Interviewer: A leucine on a loop of the target, with a proline beside it, sits in the middle of this site. The target is prolyl endopeptidase from an unclassified Psychrobacter, possibly just one domain, and the binder is a 65-residue minibinder.

Target sequence: MKFRYARHTNNLDTIIDFYQKIIGLEKLGGFKDHNGYDGVFLGFPDQDWHMEFTYSADKANHHPDRDDLIVFYLDIEEEIKTVIERAKQADILPITSQNPYWNENGIELTDPDGFGVILTVNSLK

Starting binder: QFLSEEELERIFERYGKTMSEEELFESVLRFIEIYAWLNGLPPEEKEELKEEFRRAFREYLRRNR

Computed backbone of the complex, before any changes:
């Protein structure tokens, strides 16, 4: 099974910068003016998942809840350290998670659209 | 020093409209905890970073009231 997370945004460049330069995803491709949509695919070429972000004349109207999370399970703590060093260099602060589980088990950043992004090495239980 | 004066100014510019001064202060202290943990800093070195930040934060607020 393949997985795509698809979300509309009002600023593709800012979203690409966050997920590529901070989180460390790769730009896998994109499209421009496909039935009025610009889009980008972000992820890794050897993975069965990716993220799609789109932009169009019809603006996104997001109201993320503090518990609306994207969770990246990294393999080792050194990978989290790398993301956090990039975040520090970009003046991006981690925040306290609404769910106390994540304050002990991960590190939360906020993406440019206000959605929570968790970095963790904890396995699925 | 965990944040330079220039970095602190950029942090206030980015977060100052959505976070209170108290929330911002606590967020940076938490960031120092995360940084110290990931880098294996000794407890005394971590506390030095926090104290340096507390002094820099107070000075910034005094200058920009």

How do they meet?

Designer: All the structures and binding effects here are computed, and none has been measured. That leucine, the target's Leu93, touches Ile11 and Tyr15 on the binder's first helix and Val28 and Phe31 on its second. The first helix also makes salt bridges to the target's Lys88 and Asp91, while the second reaches along to its Lys81 and Glu77. Each step edits the running best, initially this starting binder.

Interviewer: What does Phe31Lys do?

Designer: It is expected to reduce affinity sharply. The binder's Phe31 rests against the target's Ile84, Lys88, Leu93 and Pro94, and with lysine there is no reliable bound arrangement. A charge probably fits poorly in that greasy patch, especially near another lysine.

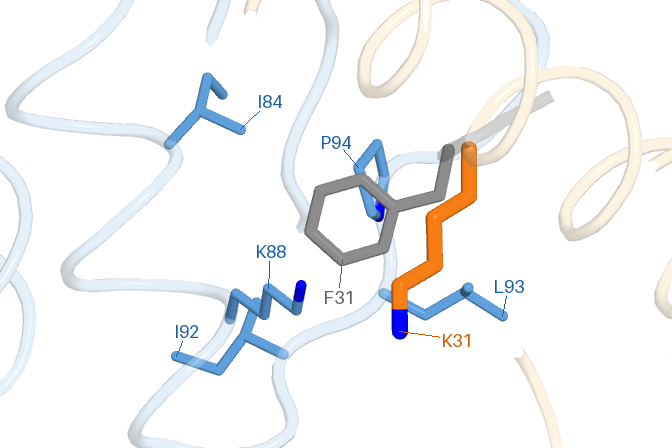
Phe31Lys near the target's Ile84, Lys88, Leu93 and Pro94, with the old side chain gray, the new one orange and target residues blue. These views use one predicted model apiece and draw its polar contacts as dashes; a bond that most other predictions lack is treated as absent in the text.

Interviewer: How about Leu3Ala, Arg10Glu, Tyr15Phe and Ile34Arg together?

Designer: A large reduction in affinity is expected, and the binder's placement becomes uncertain. Glu10 would repel the target's Asp91, which Arg10 pairs with. Phe15 lacks the hydroxyl that likely bonds to the target's Leu93 backbone, and Arg34 brings charge to its Pro94 and Ile107. Any of these could be responsible.

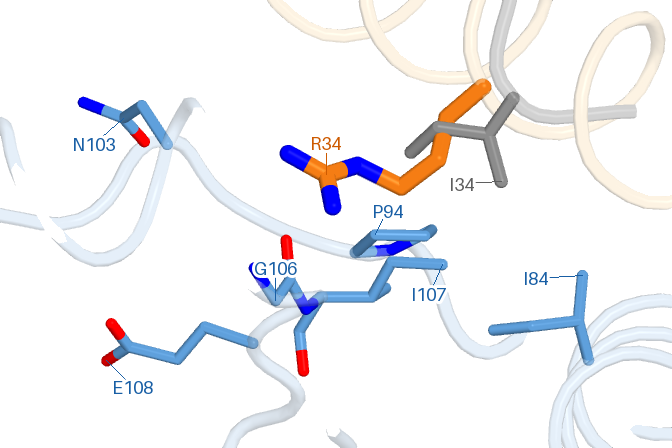
Ile34Arg, overlaid on the earlier pose, near the target's Pro94 and Ile107.

Interviewer: And Glu7Asn, Arg14Lys, Phe25Ala and Phe31Leu?

Designer: These are expected to reduce affinity greatly. No dependable complex emerges. The edits disturb a salt bridge to the target's Lys88, hydrogen bonds to its Ala90 and Asp91 backbone, and the ring against its Leu93. The binder's Phe25 has no lasting target contact but may support the fold.

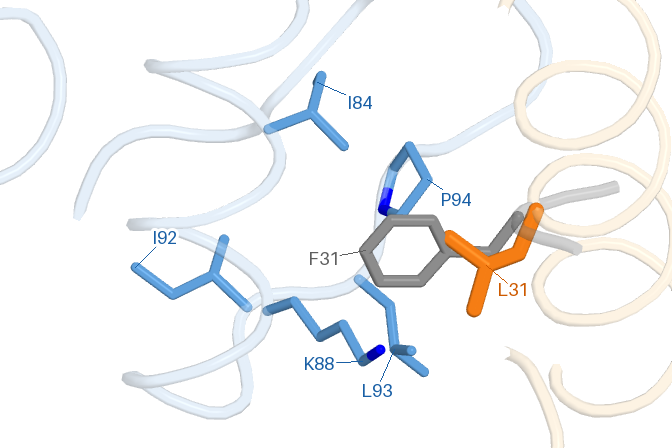
Phe31Leu beside the target's Ile84, Leu93 and Pro94.

Interviewer: What about Ile34Thr alone?

Designer: That too is expected to reduce affinity by a wide margin. On the second helix, isoleucine touches the target's Pro94 and Ile107, while threonine keeps only Ile107. A smaller, more polar side chain presumably covers this hydrophobic surface less well.

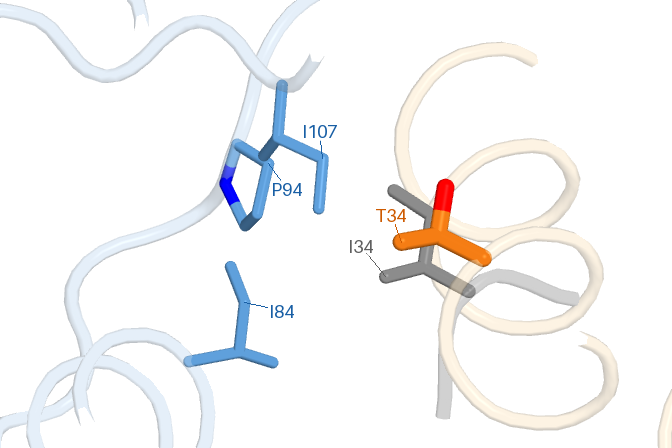
Ile34Thr with the target's Ile84, Pro94 and Ile107.

Interviewer: What happens with Glu7Gln?

Designer: It is expected to enhance affinity, and becomes the running best. This first-helix position trades its salt bridge with the target's Lys88 for hydrogen bonds to the Lys88 backbone and to Asp91. An amide can donate hydrogen bonds, unlike a carboxylate, and probably sits more comfortably by an aspartate. Elsewhere, the binder's Tyr35 gains contact with Lys88, and its Trp37 loses the target's Glu77.

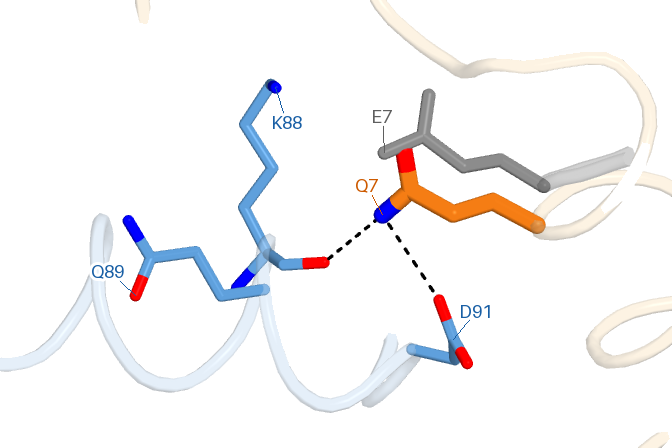
Glu7Gln next to the target's Lys88 and Asp91.

Interviewer: With Gln7 in place, what of Arg14Tyr, Leu24Asn, Tyr35Phe and Leu38Phe?

Designer: The set is expected to reduce affinity steeply, leaving the docking unresolved. Tyrosine is unlikely to reproduce Arg14's bonds to the target's backbone. Phe38 may also crowd the target's Ile80, Lys81 and Ile84, where leucine fits, though the causes cannot be separated.

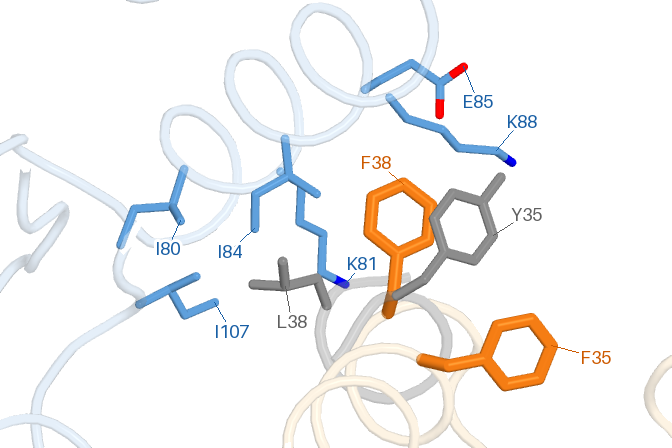
Leu38Phe and Tyr35Phe along the target's Lys81, Ile84 and Lys88.

Interviewer: Where do Met19Arg, Ser27Asp and Glu33Asp lead?

Designer: They are expected to leave affinity about the same, so the running best stands. Arg19, in the binder's connecting loop, only grazes the target's Ile95. Asp27 lies closer against its Leu93 than serine does, and position 33 stays out of steady contact. Trp37 regains the target's Glu77, without evident net benefit.

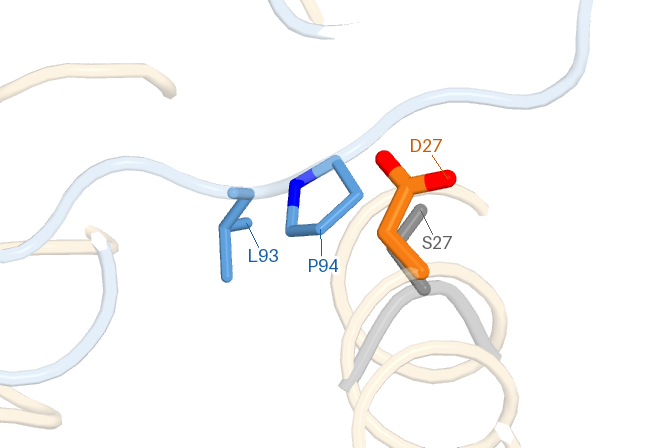
Ser27Asp near the target's Leu93 and Pro94.

Interviewer: Next, Arg14Lys, Glu21Pro, Val28Phe and Phe31Tyr?

Designer: Together they are expected to enhance affinity, and all four carry forward. Phe28 offers the target's Leu93 a larger hydrophobic face than valine, which may help. Tyr31 keeps the target's Leu93 and Pro94 but gives up Ile84 and Lys88. Lys14 loses arginine's backbone bonds, and Pro21 makes no steady contact.

The binder's Leu3, Tyr15 and Met19 gain contacts with the target's Lys88, Ile92 and Ile95 respectively, while a few others lapse. One is Ile34's with Pro94, so losing that alone may not explain the threonine result.

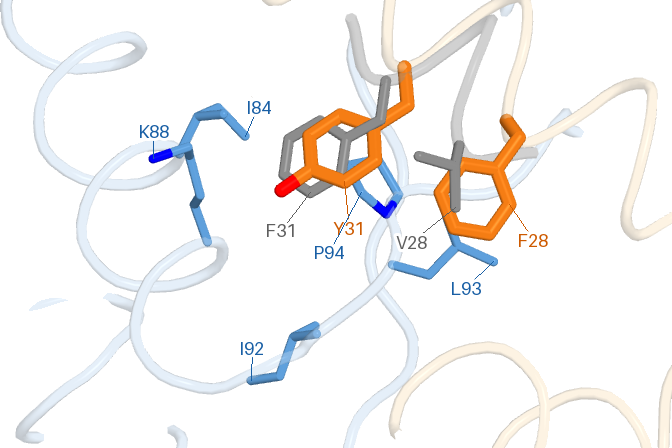
Phe31Tyr and Val28Phe around the target's Leu93 and Pro94.

Interviewer: From there, Gln7Pro, Tyr15Met, Ser27Met and Leu38Phe?

Designer: Expect a severe reduction in affinity, with no settled binding position. Proline can disrupt the first helix and cannot replace Gln7's hydrogen bonds. The methionines remove the hydroxyls of Tyr15 and Ser27, residues that in the running best bond to the target's backbone at Leu93 and Thr96 respectively.

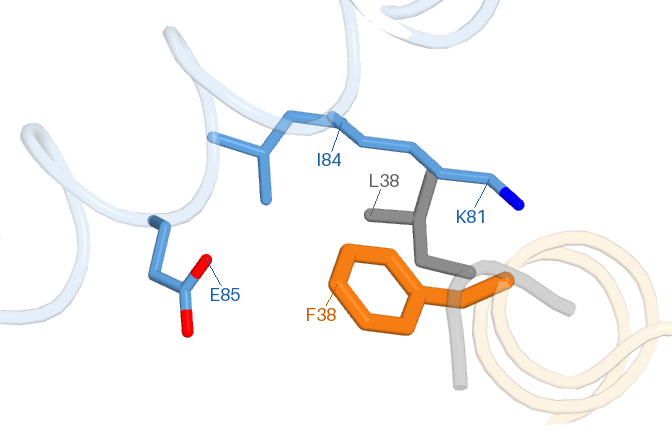
Leu38Phe by the target's Lys81 and Ile84.

Interviewer: How do Leu24Glu, Phe28Tyr, Arg30His and Leu38Tyr fare?

Designer: They are expected to reduce affinity substantially, and no convincing complex forms. The binder's Arg30 reaches the backbone of the target's Asn103 and Gly106, probably too far for histidine. Glu24 and Tyr28 also add polarity near the target's Leu93.

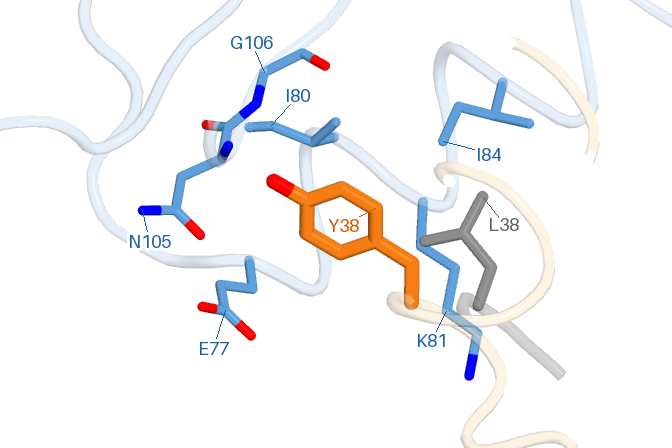
Leu38Tyr near the target's Ile80, Lys81 and Ile84.

Interviewer: And Phe28Arg by itself?

Designer: This single edit is expected to reduce affinity heavily. The ring against the target's Leu93 is gone, and the binder has no well-defined place. Since valine and phenylalanine both fit here, the likely requirement is a nonpolar side chain.

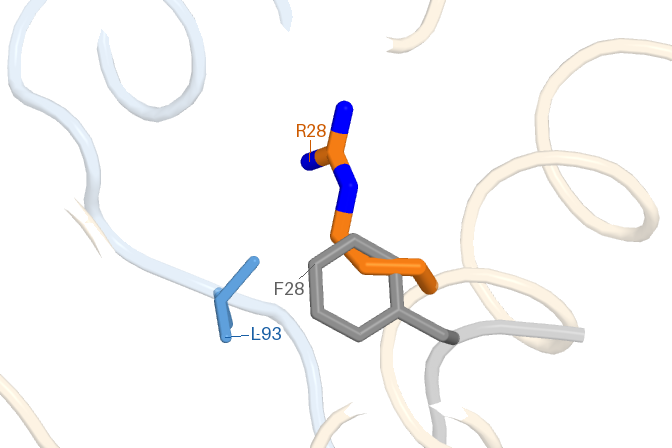
Phe28Arg facing the target's Leu93.

Interviewer: What comes of Met19Arg, Glu26Gln and Trp37Tyr?

Designer: Affinity is expected to be essentially unchanged, and none is kept. Tyr37 adds a hydrogen bond to the target's Glu77, which tryptophan only leans on. Arg19 retains contact with the target's Ile95 but brings positive charge near its Arg66, so the effects may cancel. Position 26 just brushes the target's Thr96 either way.

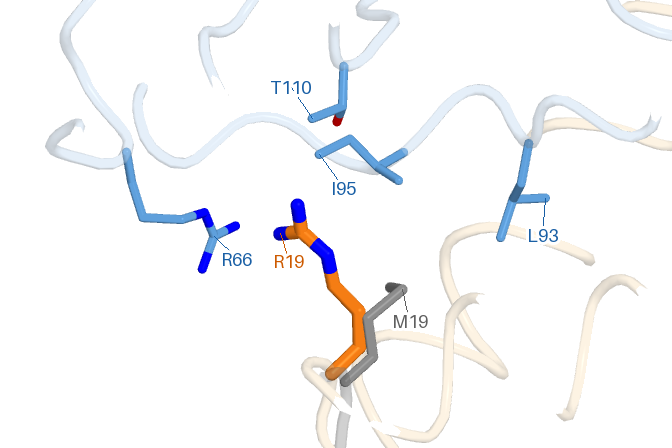
Met19Arg near the target's Arg66 and Ile95.

Interviewer: What about Met19Val, Arg30Gln and Ile34Trp?

Designer: These are expected to reduce affinity, though less drastically than the earlier losses. Val19 no longer reaches the target's Ile95. Gln30 keeps the target's Thr96 but loses the bonds to Asn103 and Gly106. Trp34 touches the target's Gly106 as well as Ile107, which apparently does not compensate.

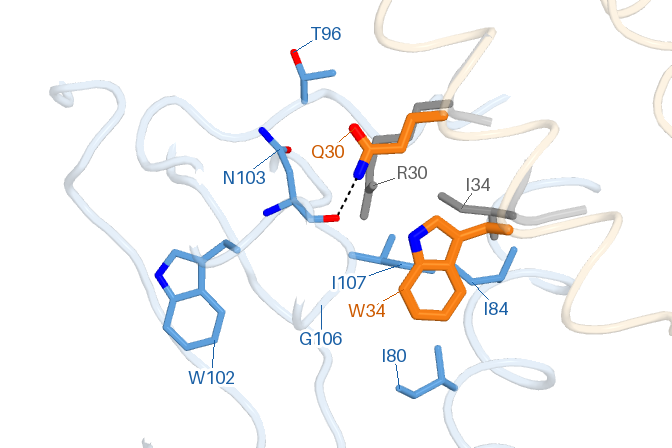
Arg30Gln and Ile34Trp near the target's Thr96, Asn103, Gly106 and Ile107.

Interviewer: And Gln7Met, Arg10Tyr and Glu23Gln?

Designer: A major reduction in affinity is expected, without a trustworthy pose. Each removes a polar link: Gln7's hydrogen bonds, Arg10's salt bridge to the target's Asp91, and Glu23's to its Arg66. Their combined loss plausibly leaves the binder poorly anchored.

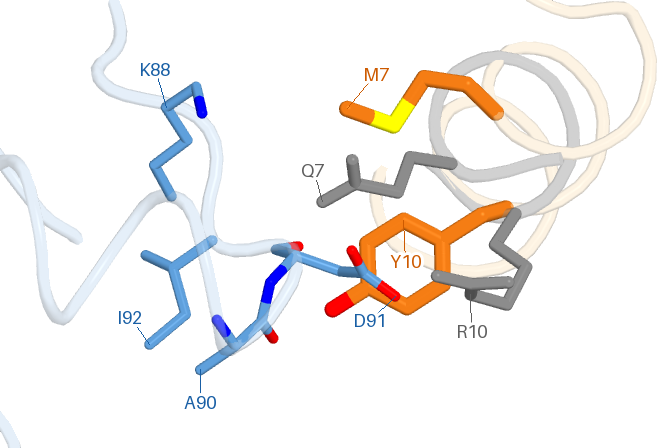
Gln7Met and Arg10Tyr, overlaid on the earlier pose, by the target's Lys88 and Asp91.

Interviewer: How about Gln7Asn, Arg10Val, Arg30Tyr and Ile34Pro?

Designer: This combination is expected to reduce affinity dramatically. The modelled complex is again unreliable. Asparagine keeps the amide but shortens its reach, both arginines' links to the target are removed, and proline may kink the second helix where it meets the target's Ile107.

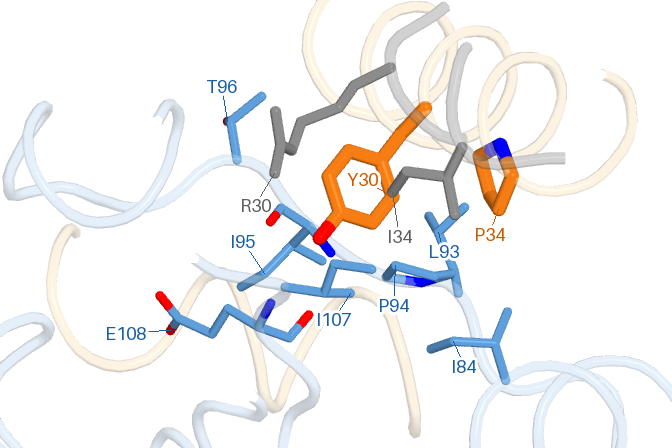
Arg30Tyr and Ile34Pro, overlaid on the earlier pose, near the target's Pro94, Thr96 and Ile107.

Interviewer: What do Arg10Tyr, Ser27Leu, Tyr31Trp and Leu38Ser do?

Designer: They are expected to reduce affinity a great deal, with no clear docking. Besides removing the salt bridge to the target's Asp91, they may overcrowd its loop from Leu93 to Thr96 with bulkier side chains. Ser38, conversely, offers little to cover the target's Ile84.

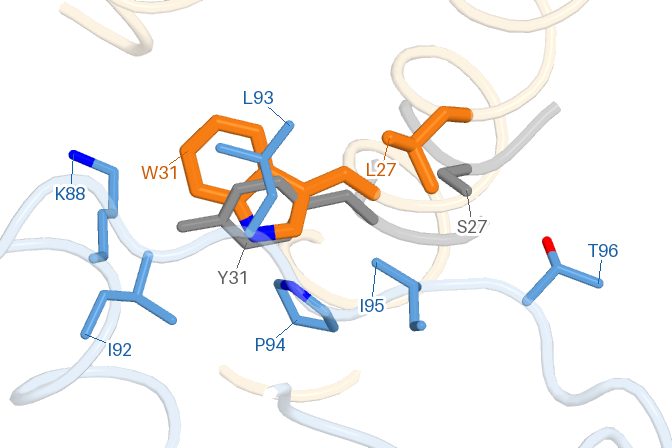
Tyr31Trp and Ser27Leu along the target's Leu93, Pro94, Ile95 and Thr96.

Interviewer: What of Trp37Tyr with Leu49Ile and Arg65Gln?

Designer: This trio is expected to enhance affinity and becomes the running best. Tyr37 again bonds to the target's Glu77, this time without an arginine introduced near its Arg66, and the binder's Ser27 gains another hydrogen bond to the target's Thr96. Ile49, in the third helix, and Gln65, at the tail, have no steady target contact. Tyrosine is the likeliest contributor, but it is never tested alone.

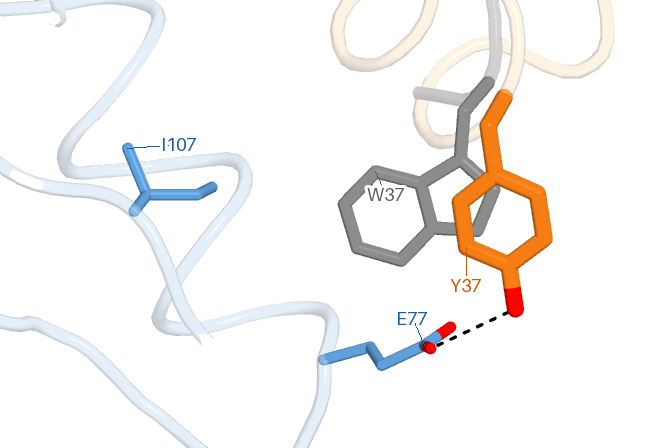
Trp37Tyr with the target's Glu77 and Ile107.

Interviewer: Then Gln1Asn, Arg10Lys, Ser27Lys and Leu38Arg?

Designer: Here the expectation is greatly reduced affinity, and the binder's position is undetermined. Lys10 preserves the charge, but Lys27 replaces a small side chain bonded to the target's Thr96. Arg38 would put positive charge against the target's Lys81, another plausible cause.

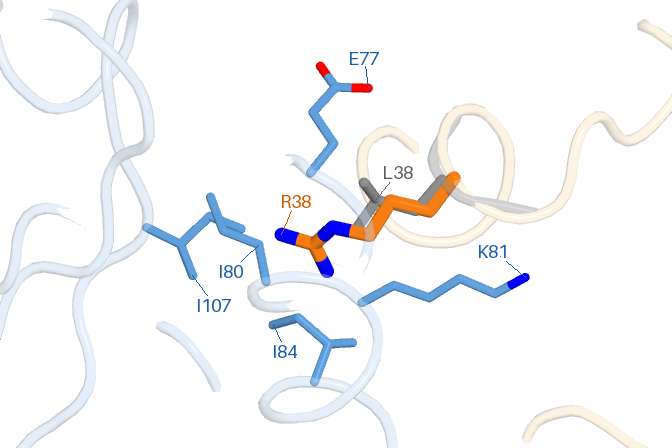
Leu38Arg, overlaid on the earlier pose, near the target's Glu77, Lys81 and Ile84.

Interviewer: And Ile11Val, Tyr15Leu, Tyr31Phe and Tyr37Gln?

Designer: They are expected to reduce affinity strongly. Val11 and Phe31 keep the same target partners, but Leu15 loses the target's Ile92 and Leu93, including the backbone bond, and Gln37 loses its Glu77. Hydrogen bonds from the binder's Lys14 and Ser27 also disappear. That points toward the tyrosines at 15 and 37, without isolating either.

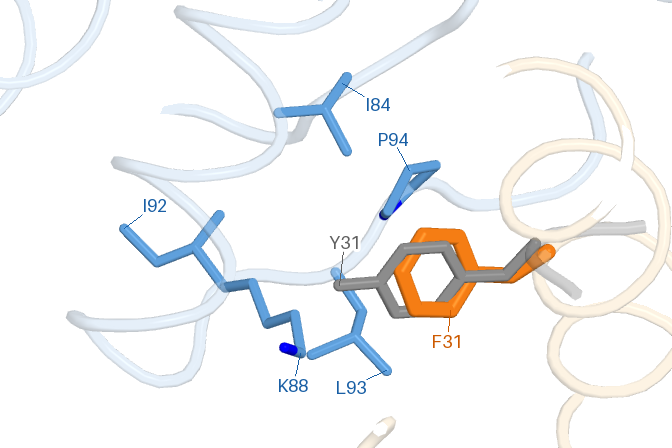
Tyr31Phe beside the target's Leu93 and Pro94.

Interviewer: Which design comes out best overall?

Designer: The one carrying Glu7Gln, Arg14Lys, Glu21Pro, Val28Phe, Phe31Tyr, Trp37Tyr, Leu49Ile and Arg65Gln. It is expected to enhance affinity greatly over the start, and its interface is confidently predicted.

Its sequence: QFLSEEQLERIFEKYGKTMSPEELFESFLRYIEIYAYLNGLPPEEKEEIKEEFRRAFREYLRRNQ

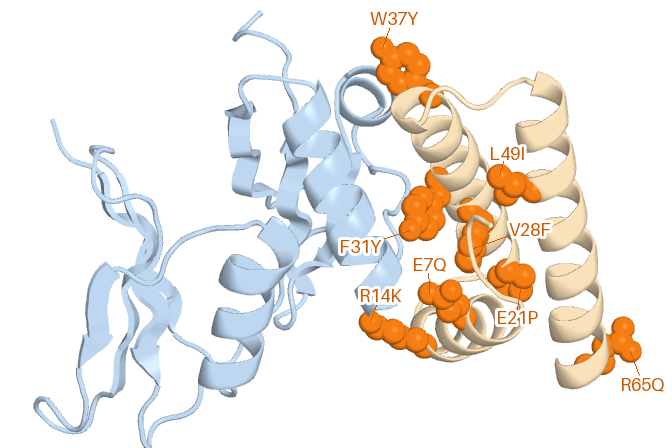
The final complex, with the target pale blue, the binder pale orange and side chains that differ from the start as orange spheres.

Interviewer: So what does this target want from a binder?

Designer: The predictions favor hydrophobic cover for the target's Leu93, Pro94 and Ile107, supplied by the binder's Ile11, Tyr15, Phe28, Tyr31 and Ile34. Single edits argue against positive charge at 28 or 31 and a small polar residue at 34.

Around that center, they favor well-matched polar partners. The clearest is the binder's Gln7, an amide for the target's Lys88 backbone and Asp91. On evidence from combined edits, they also favor Arg10 for the target's Asp91, Tyr15 for its Leu93 backbone, Glu23 for its Arg66, Ser27 for its Thr96, Arg30 for its Asn103 and Tyr37 for its Glu77, with Leu38 resting against its Lys81.

More tentatively, they suggest avoiding prolines within the contacting stretches of helix, bulky residues at binder positions 27 and 38, and positive charge beside the target's Arg66 or Lys81.